# Designing a minibinder against a bacterial DUF5069 protein

We start with a 68-residue helical minibinder lying against its target, a bacterial DUF5069 domain-containing protein.

Target: MDLTKHAPRSVYDTLGGMRFLPRAIDKMRAEIAGTHGEYNARTGFGTRLFDLLGVDADGFEAIVRAHDTDDGVLEGLLAHKHPSVEAVAVFNHQVESWPEGNPEAQERHRTMLEKAGLGHRTDIVTMADRLDLDDGRDVPHGGHLGKGLAKH

Starting binder: SALEDFLEAVSLIQSASGFEFLYKKLLSPKAKTEIFTPKEYEIALKALEKYKEEYEKNKDEIDNFEDK

The predicted pose of the binder on its target:
């Protein structure tokens, strides 16, 4: 995977019912190959995915190295730890809603949109939607899950 | 067990919205009467309140929350 030429999969993509996991695999494959560019497979919100899976960045890397396919990586992760339905649900909810409920993070989110020339998109209130825009994906008015629309 | 699964989810609360998500589930009539015994319910509620307090004290690890 060459992330200097293509974006990783969206935060919204799922593998094994877990948001973010396809994106994390893309970033780790690119880091192993030395083609990750500005993307970082070891930091940021992706570390919350590692918490869910009971690994650290090195543990995640080891499993990605051991398998050529997404299904193989998923099998390896679940063999190490199989998160409960409830754990996956709270993780997915947090991925889909961040930075909801954190005024300091919300301000930083707005600043990041402004710096990207996207300050006019006042309807984009989540990290997941901002990252999709950053990656060159279309994002509908109010975001993919409608969280930027009035009244949720 | 249902309690063990819930406590695992509580340990993964890393945002106010995550807390509210689990708190809503715990307040449902099914949680109080069908899913948990009264003792289990008390343990689950205490675990949520404890994690809320710990989260509020430590919430500002902002640099670790942004992805690229």
């Amino acid at each position: 995977m060459d992330l200097t030429k293509h974006a990783p999969r969206s935060v919204y993509d799922t593998l094994g019912g877990m948001r973010f996991l396809p994106r994390a695999i893309d970033k780790m494959r690119a880091e192993i190959a030395g083609t990750h560019g500005e993307y970082n497979a070891r930091t940021g919100f992706g570390t919350r995915l590692f918490d869910l899976l009971g690994v650290d960045a090195d543990g995640f890397e080891a499993i990605v190295r051991a398998h050529d396919t997404d299904d193989g990586v998923l099998e390896g992760l679940l063999a190490h730890k199989h998160p409960s339905v409830e754990a996956v649900a709270v993780f997915n909810h947090q991925v889909e809603s961040w930075p909801e409920g954190n005024p300091e993070a919300q301000e930083r989110h707005r600043t990041m949109l402004e710096k990207a020339g996207l300050g006019h998109r006042t309807d984009i209130v989540t990290m997941a939607d901002r990252l999709d825009l950053d990656d060159g994906r279309d994002v509908p008015h109010g975001g993919h899950l409608g969280k930027g629309l009035a009244k949720h | 067990s249902a309690l063990e699964d819930f406590l695992e989810a509580v340990s993964l609360i890393q945002s106010a919205s995550g807390f509210e998500f689990l708190y809503k589930k715990l307040l449902s009539p099914k949680a109080k009467t069908e899913i948990f015994t009264p003792k289990e319910y008390e343990i689950a509620l205490k675990a949520l309140e404890k994690y809320k307090e710990e989260y509020e004290k430590n919430k500002d690890e902002i640099d670790n929350f942004e992805d690229k």

The binder's first two helices and their connecting loop rest along the target helix that carries Glu86, Ala87, Val90, His93 and Gln94. The binder's C-terminal tail reaches a second patch, around the target's Lys27 and Phe45. All structures and outcomes here are computational predictions, and none comes from an assay.

Replacements always refer to the binder, and the residues they contact belong to the target.

## 1. Ile62→Trp

We begin in the binder's fourth helix, where Ile62 has no lasting contact with the target. Replacing it with tryptophan is predicted to improve binding, and this becomes the best design so far. Trp62 hydrogen-bonds to Arg48 through its backbone. The ring itself gains no clear partner, so it may help by settling this end of the binder.

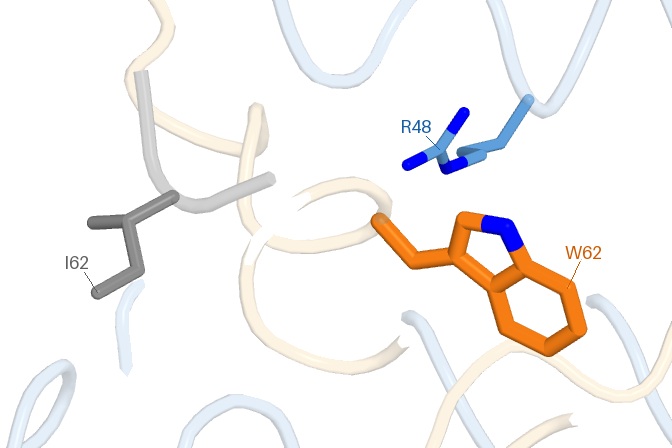
Ile62→Trp near Arg48, with the old binder laid onto the new pose, the old side chain gray, the new one orange and the target blue. Throughout, dashed lines are the polar contacts of just the one model drawn; the description keeps to bonds found in a majority of the models.

## 2. Glu8→Asp

Glu8, in the first helix, forms a salt bridge with Lys81, hydrogen-bonds to Ser84 and rests against Ala87. With aspartate here, predicted affinity decreases. The salt bridge survives, but the Ser84 and Ala87 contacts go. The shorter side chain probably cannot span the site, and charge alone does not compensate.

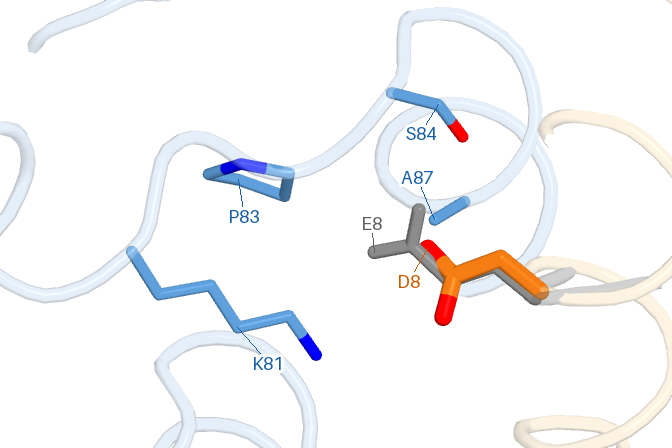
Glu8→Asp beside the target's Lys81, Pro83, Ser84 and Ala87.

## 3. Phe21→Tyr

Phe21, in the second helix, lies against Ala89, Val90 and His93. The tyrosine variant is less likely to bind, by the model. Its ring keeps the same neighbours, so the contacts explain little. Perhaps the hydroxyl sits poorly on this largely nonpolar patch.

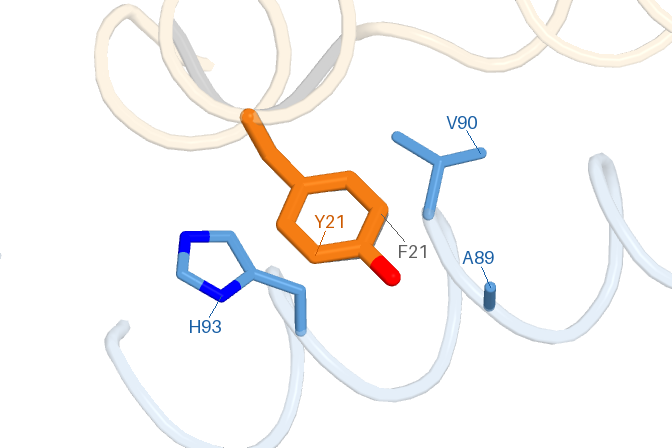
Phe21→Tyr against the target's Ala89, Val90 and His93.

## 4. Asp5→Trp, Glu8→Asp and Lys68→Arg

Asp5 touches Ser84, close to where Glu8 meets Lys81, Ser84 and Ala87. At the far end, Lys68 rests on Glu38 and Tyr39 and makes a backbone hydrogen bond to Lys27. Predicted affinity drops sharply, and the model cannot place the binder reliably. Asp8 was unfavorable alone, but we cannot divide this larger loss among the replacements.

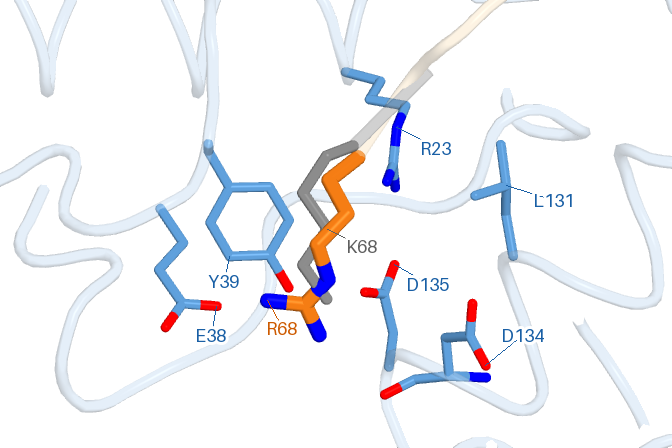
Lys68→Arg near the target's Glu38, Tyr39, Asp134 and Asp135.

## 5. Glu8→Tyr, Ser17→Gln and Asp63→Met

Besides Glu8 at the Lys81 site, this variant changes Ser17, which hydrogen-bonds to His93 and Ser97, and Asp63, which lies against Trp98. The combination is predicted to impair binding severely. Its position on the target is too uncertain to read contacts from, and no single replacement can be blamed.

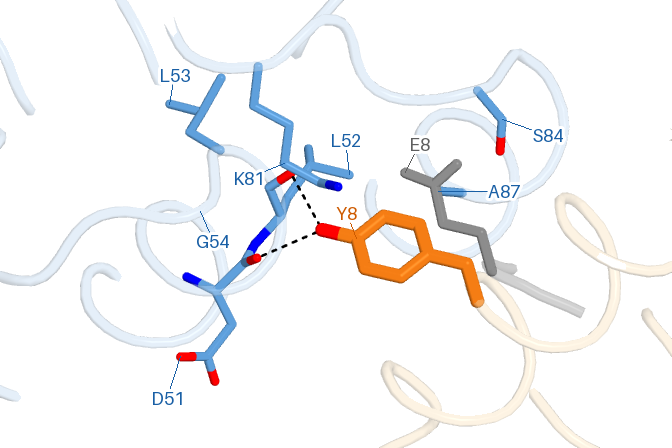
Glu8→Tyr near the target's Leu52, Lys81, Ser84 and Ala87.

## 6. Glu8→Phe

Here an aromatic ring alone takes the place of Glu8 and its polar links to Lys81 and Ser84. By the model, the variant is much less likely to bind. Phe8 leans on Leu52, Lys81 and Ala87 but cannot form those links, and the binder's Gln14 loses its hydrogen bond to Asp51. Nonpolar packing seems a poor trade here.

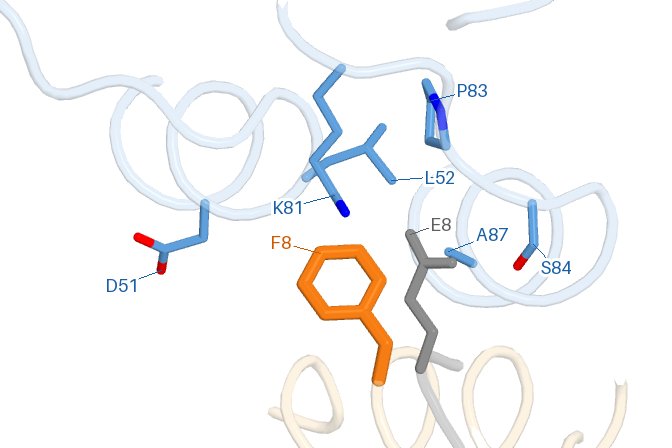
Glu8→Phe among the target's Leu52, Lys81, Ser84 and Ala87.

## 7. Ala9→Gly, Gln14→Lys and Ser15→Asp

Ala9 sits against Glu86. In the loop just beyond, Gln14 hydrogen-bonds to Arg48 and Asp51, while Ser15 touches Gln94 and Trp98. Predicted affinity increases, and all three replacements enter the best design so far.

Lys14 now forms a salt bridge with Asp51, and Asp15 forms one with Arg48. Both keep their backbone hydrogen bonds to Gln94, while Gly9 only grazes the target. Matching the target's neighbouring opposite charges is a plausible explanation, although no replacement is isolated.

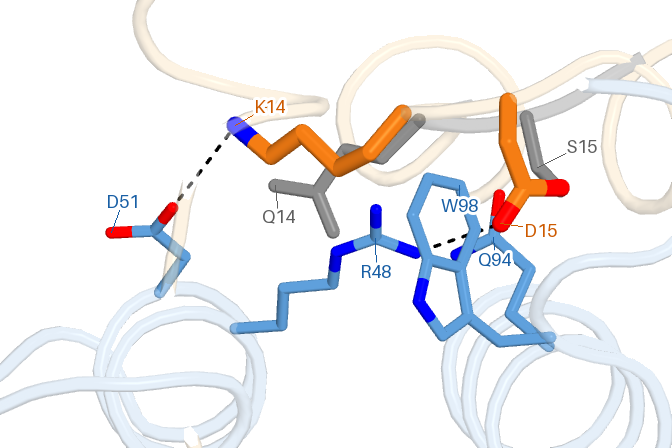
Gln14→Lys and Ser15→Asp facing the target's Arg48, Asp51, Gln94 and Trp98.

## 8. Asp5→Pro, Ile13→Leu and Leu22→Tyr

Asp5 makes a backbone hydrogen bond to Ser84, Ile13 brushes Val90 and Gln94, and Leu22 rests on Val90. These replacements are predicted to impair binding greatly. Pro5 moves against Glu86, Leu13 meets Val90, and Tyr22 hydrogen-bonds to the Glu86 backbone. However, binder residues 12, 14 and 15 all lose their backbone bonds to Gln94, which suggests a displaced loop.

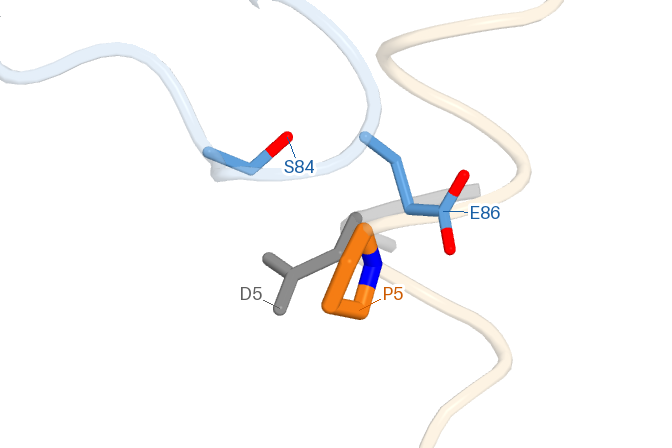
Asp5→Pro beside the target's Ser84 and Glu86.

## 9. Ile13→Leu

Now we change only Ile13, the loop residue at the fringe of Val90 and Gln94. Predicted affinity falls steeply. Leu13 makes equally faint contact, so nothing local explains the loss. Farther away, the binder's Trp62 lets go of Arg48 and its Phe65 leaves Gly44. Isoleucine's branching near the backbone may help hold the binder's shape.

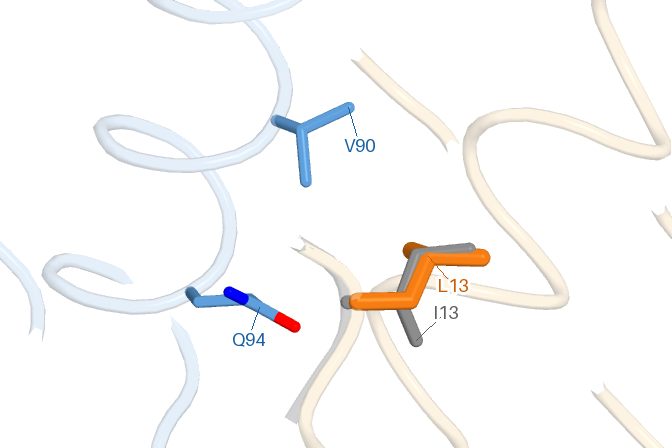
Ile13→Leu near the target's Val90 and Gln94.

## 10. Leu12→Met, Ile43→Glu and Asp63→Glu

Leu12 nestles among Asp51, Leu52 and Ala87, while Ile43 has no stable target partner. Asp63 touches Trp98 and hydrogen-bonds to Asn102 and, through its backbone, Arg108. The model finds this variant more likely to bind, so it becomes the best design so far.

Met12 keeps leucine's contacts and also reaches Val90. Glu63 keeps aspartate's partners, and Glu43 stays clear of the target. A flexible methionine may fill this hollow better, but the gain belongs to the set.

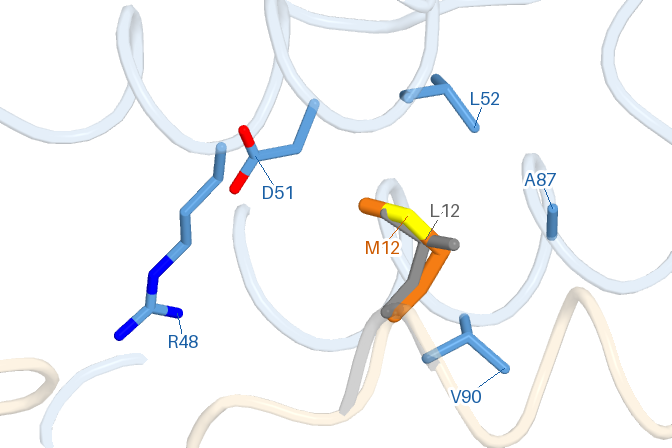
Leu12→Met among the target's Asp51, Leu52, Ala87 and Val90.

## 11. Asp5→Glu

Asp5 lies against Ser84 and bonds to it through the backbone. Lengthening it to glutamate leaves predicted affinity about the same, and we keep aspartate. Glu5 still touches Ser84 but loses that bond, while the binder's Glu8 gains one to the same serine, possibly offsetting the loss.

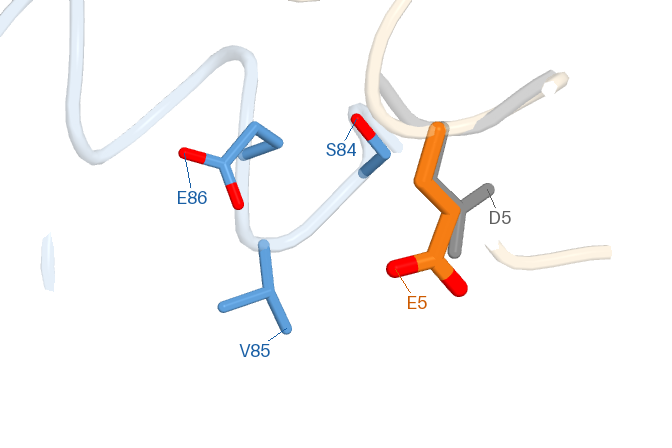
Asp5→Glu beside the target's Ser84, Val85 and Glu86.

## 12. Ile13→Leu

In the design carrying Met12, Ile13 still only skims Val90 and Gln94. Leucine is again predicted to impair binding. It now packs against Val90, but the binder's Phe65 loses Met127 and its Lys25 no longer packs against Glu86. The preference for isoleucine holds in both backgrounds, plausibly because of loop geometry.

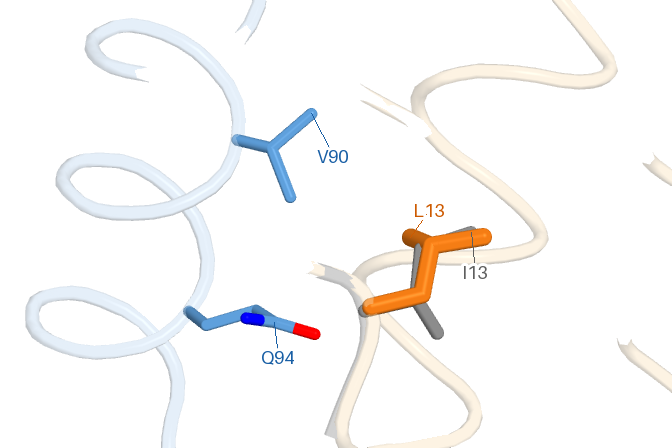
Ile13→Leu beside the target's Val90 and Gln94.

## 13. Asp15→Thr

Asp15 pairs with Arg48 and rests against Gln94 and Trp98. With threonine, the design is about as likely to bind, by the model, and aspartate stays. The loop loses both salt bridges, but Thr15 adds a hydrogen bond to Gln94, and the binder's Ser17 regains its bonds to His93 and Ser97. Hydrogen bonds can apparently stand in for charge pairs here.

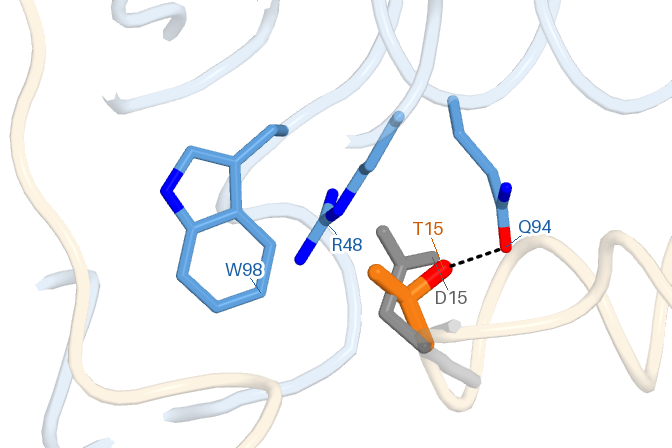
Asp15→Thr near the target's Arg48, Gln94 and Trp98.

## 14. Phe6→Leu, Glu63→Met and Phe65→Met

Phe6 hardly reaches Glu86, and Glu63 engages Trp98, Asn102 and Arg108. In the tail, Phe65 sits among Gly44, Phe45, Arg48, Trp98 and Met127. The result is a large decrease in predicted affinity. Leu6 remains peripheral, Met63 trades its partners for Glu104, and Met65 only brushes the pocket. A loosened hold around Trp98 is a likely cause, though the replacements are not separated.

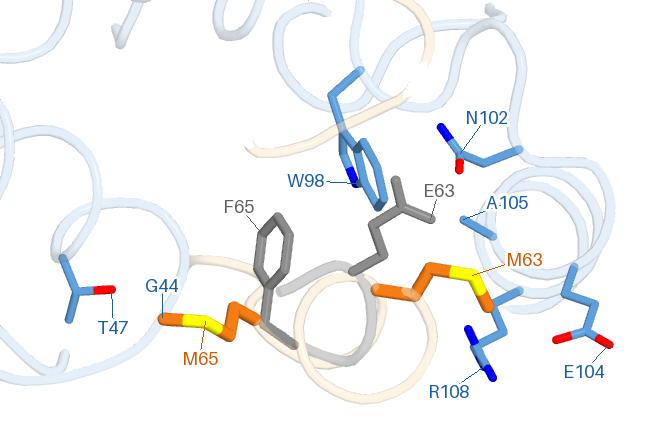
Phe65→Met and Glu63→Met near the target's Gly44, Trp98, Asn102, Glu104 and Arg108.

## 15. Lys25→Ala, Phe65→His and Lys68→Leu

Lys25 forms a salt bridge with Glu86, Phe65 fills the pocket between Phe45 and Trp98, and Lys68 lies on Glu38 and Tyr39. This variant is predicted to impair binding. Ala25 loses contact, and Leu68 keeps only the backbone bond to Lys27. His65 stays in the pocket and hydrogen-bonds to Arg48, but misses Met127. Any of these losses could contribute.

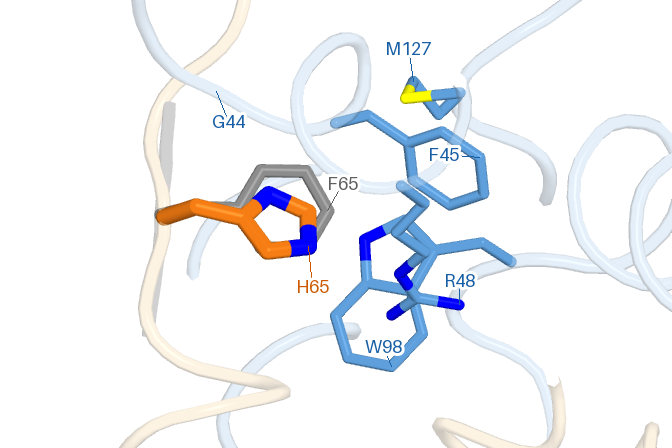
Phe65→His among the target's Gly44, Phe45, Arg48, Trp98 and Met127.

## 16. Glu66→Val

Glu66 hovers at the edge of Thr43, Gly44, Met112 and Met127. Valine makes no clear difference to predicted binding and is not carried forward. It settles against Met112, but the binder's Phe65 loses Arg48 and Met127, so gain and loss may cancel.

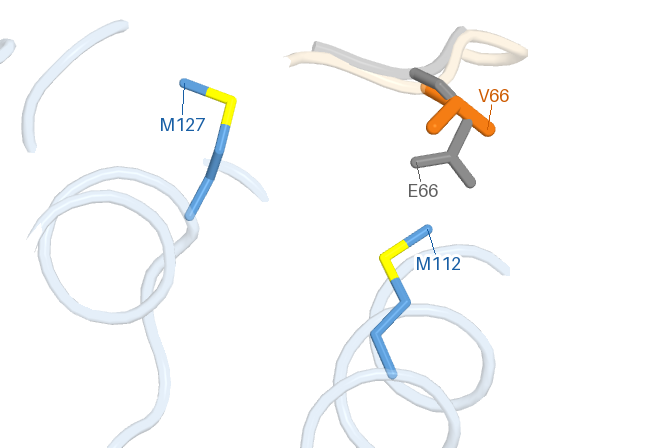
Glu66→Val near the target's Met112 and Met127.

## 17. Ser17→Tyr, Phe65→Ala and Asp67→Ile

Ser17 is only loosely near His93 and Ser97, and Phe65 occupies its pocket. Asp67 forms a salt bridge with Lys27, hydrogen-bonds to the Phe45 backbone and touches Phe20 and Leu131. The model rates this variant far less likely to bind.

Tyr17 meets His93, but Ala65 leaves the pocket nearly empty, and Ile67 touches only Thr43 and Gly44. The loop's salt bridges disappear too. Losing both nonpolar bulk and a charge pair probably frees the tail, though neither is tested alone.

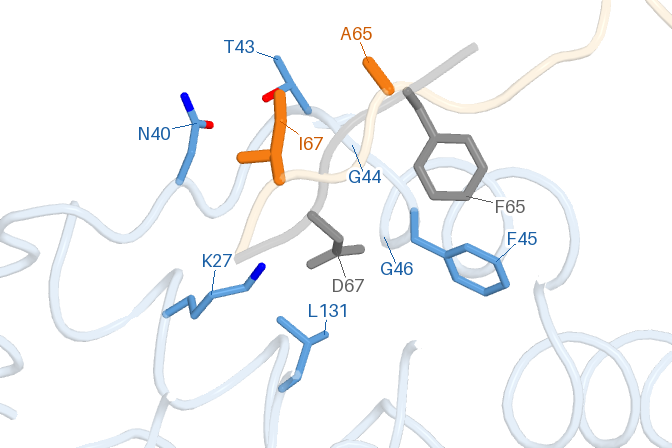
Asp67→Ile and Phe65→Ala near the target's Lys27, Thr43, Gly44, Phe45 and Leu131.

## 18. Glu8→Arg, Phe65→Ile and Lys68→Arg

Glu8 engages Lys81, Pro83, Ser84 and Ala87, Phe65 lies between Phe45 and Trp98, and Lys68 touches Lys27, Glu38 and Tyr39. Predicted affinity is essentially unchanged, and the best design so far stands.

Arg8 retains only Ser84, Ile65 keeps most of the pocket contacts, and Arg68 gains a salt bridge with Asp135. That new pair may offset losses elsewhere. At least in this combination, position 8 need not be acidic, nor position 65 aromatic.

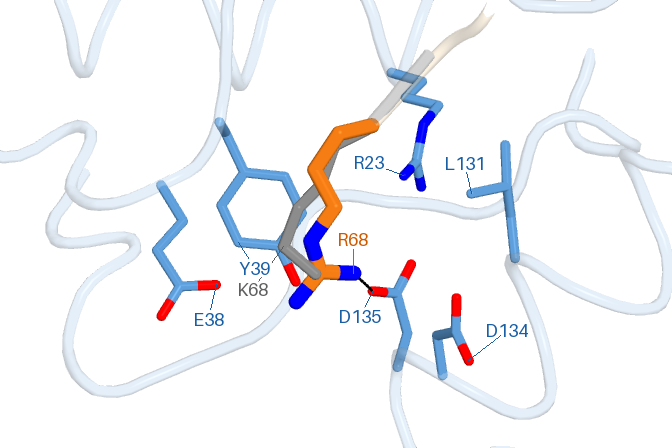
Lys68→Arg near the target's Tyr39, Asp134 and Asp135.

## What this target wants from a binder

The best design overall is variant 10, which carries Ala9→Gly, Leu12→Met, Gln14→Lys, Ser15→Asp, Ile43→Glu, Ile62→Trp and Asp63→Glu. Its modelled interface is confident, and it is predicted to bind far better than the starting design.

Final binder: SALEDFLEGVSMIKDASGFEFLYKKLLSPKAKTEIFTPKEYEEALKALEKYKEEYEKNKDEWENFEDK

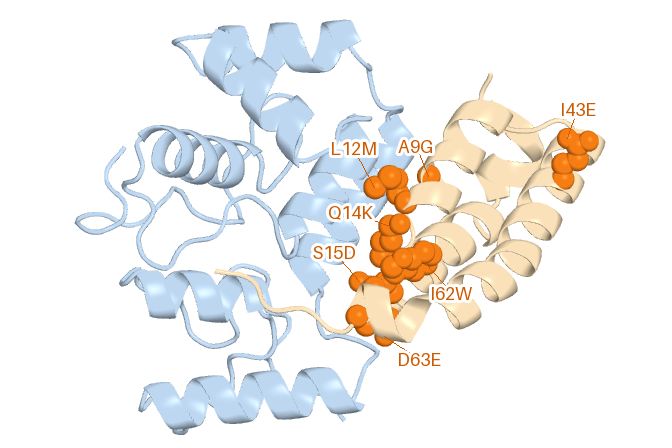
The final complex, with the target pale blue, the binder pale orange and side chains that differ from the start as orange spheres.

At the first patch, the predictions favor a long polar side chain at binder position 8, with glutamate reaching the target's Lys81 and Ser84. They favor a nonpolar residue such as methionine at 12 and phenylalanine at 21, both meeting Val90, with lysine at 25 facing Glu86. The loop does well with isoleucine at 13, lysine at 14 opposite Asp51, and aspartate or threonine at 15, with its backbone bonded to Gln94.

At the second patch, they favor tryptophan at 62, an acidic residue at 63 near Asn102, and phenylalanine or perhaps isoleucine at 65 between Phe45 and Trp98. Aspartate at 67 faces Lys27, and a basic residue at 68 lies on Tyr39. Apart from Trp62, the evidence for these residues comes from combined replacements.

The predictions argue against aspartate or an aromatic ring at 8, leucine at 13 and tyrosine at 21. They also disfavor combinations that pull the loop off Gln94 or strip the tail of its packing and charge pairs.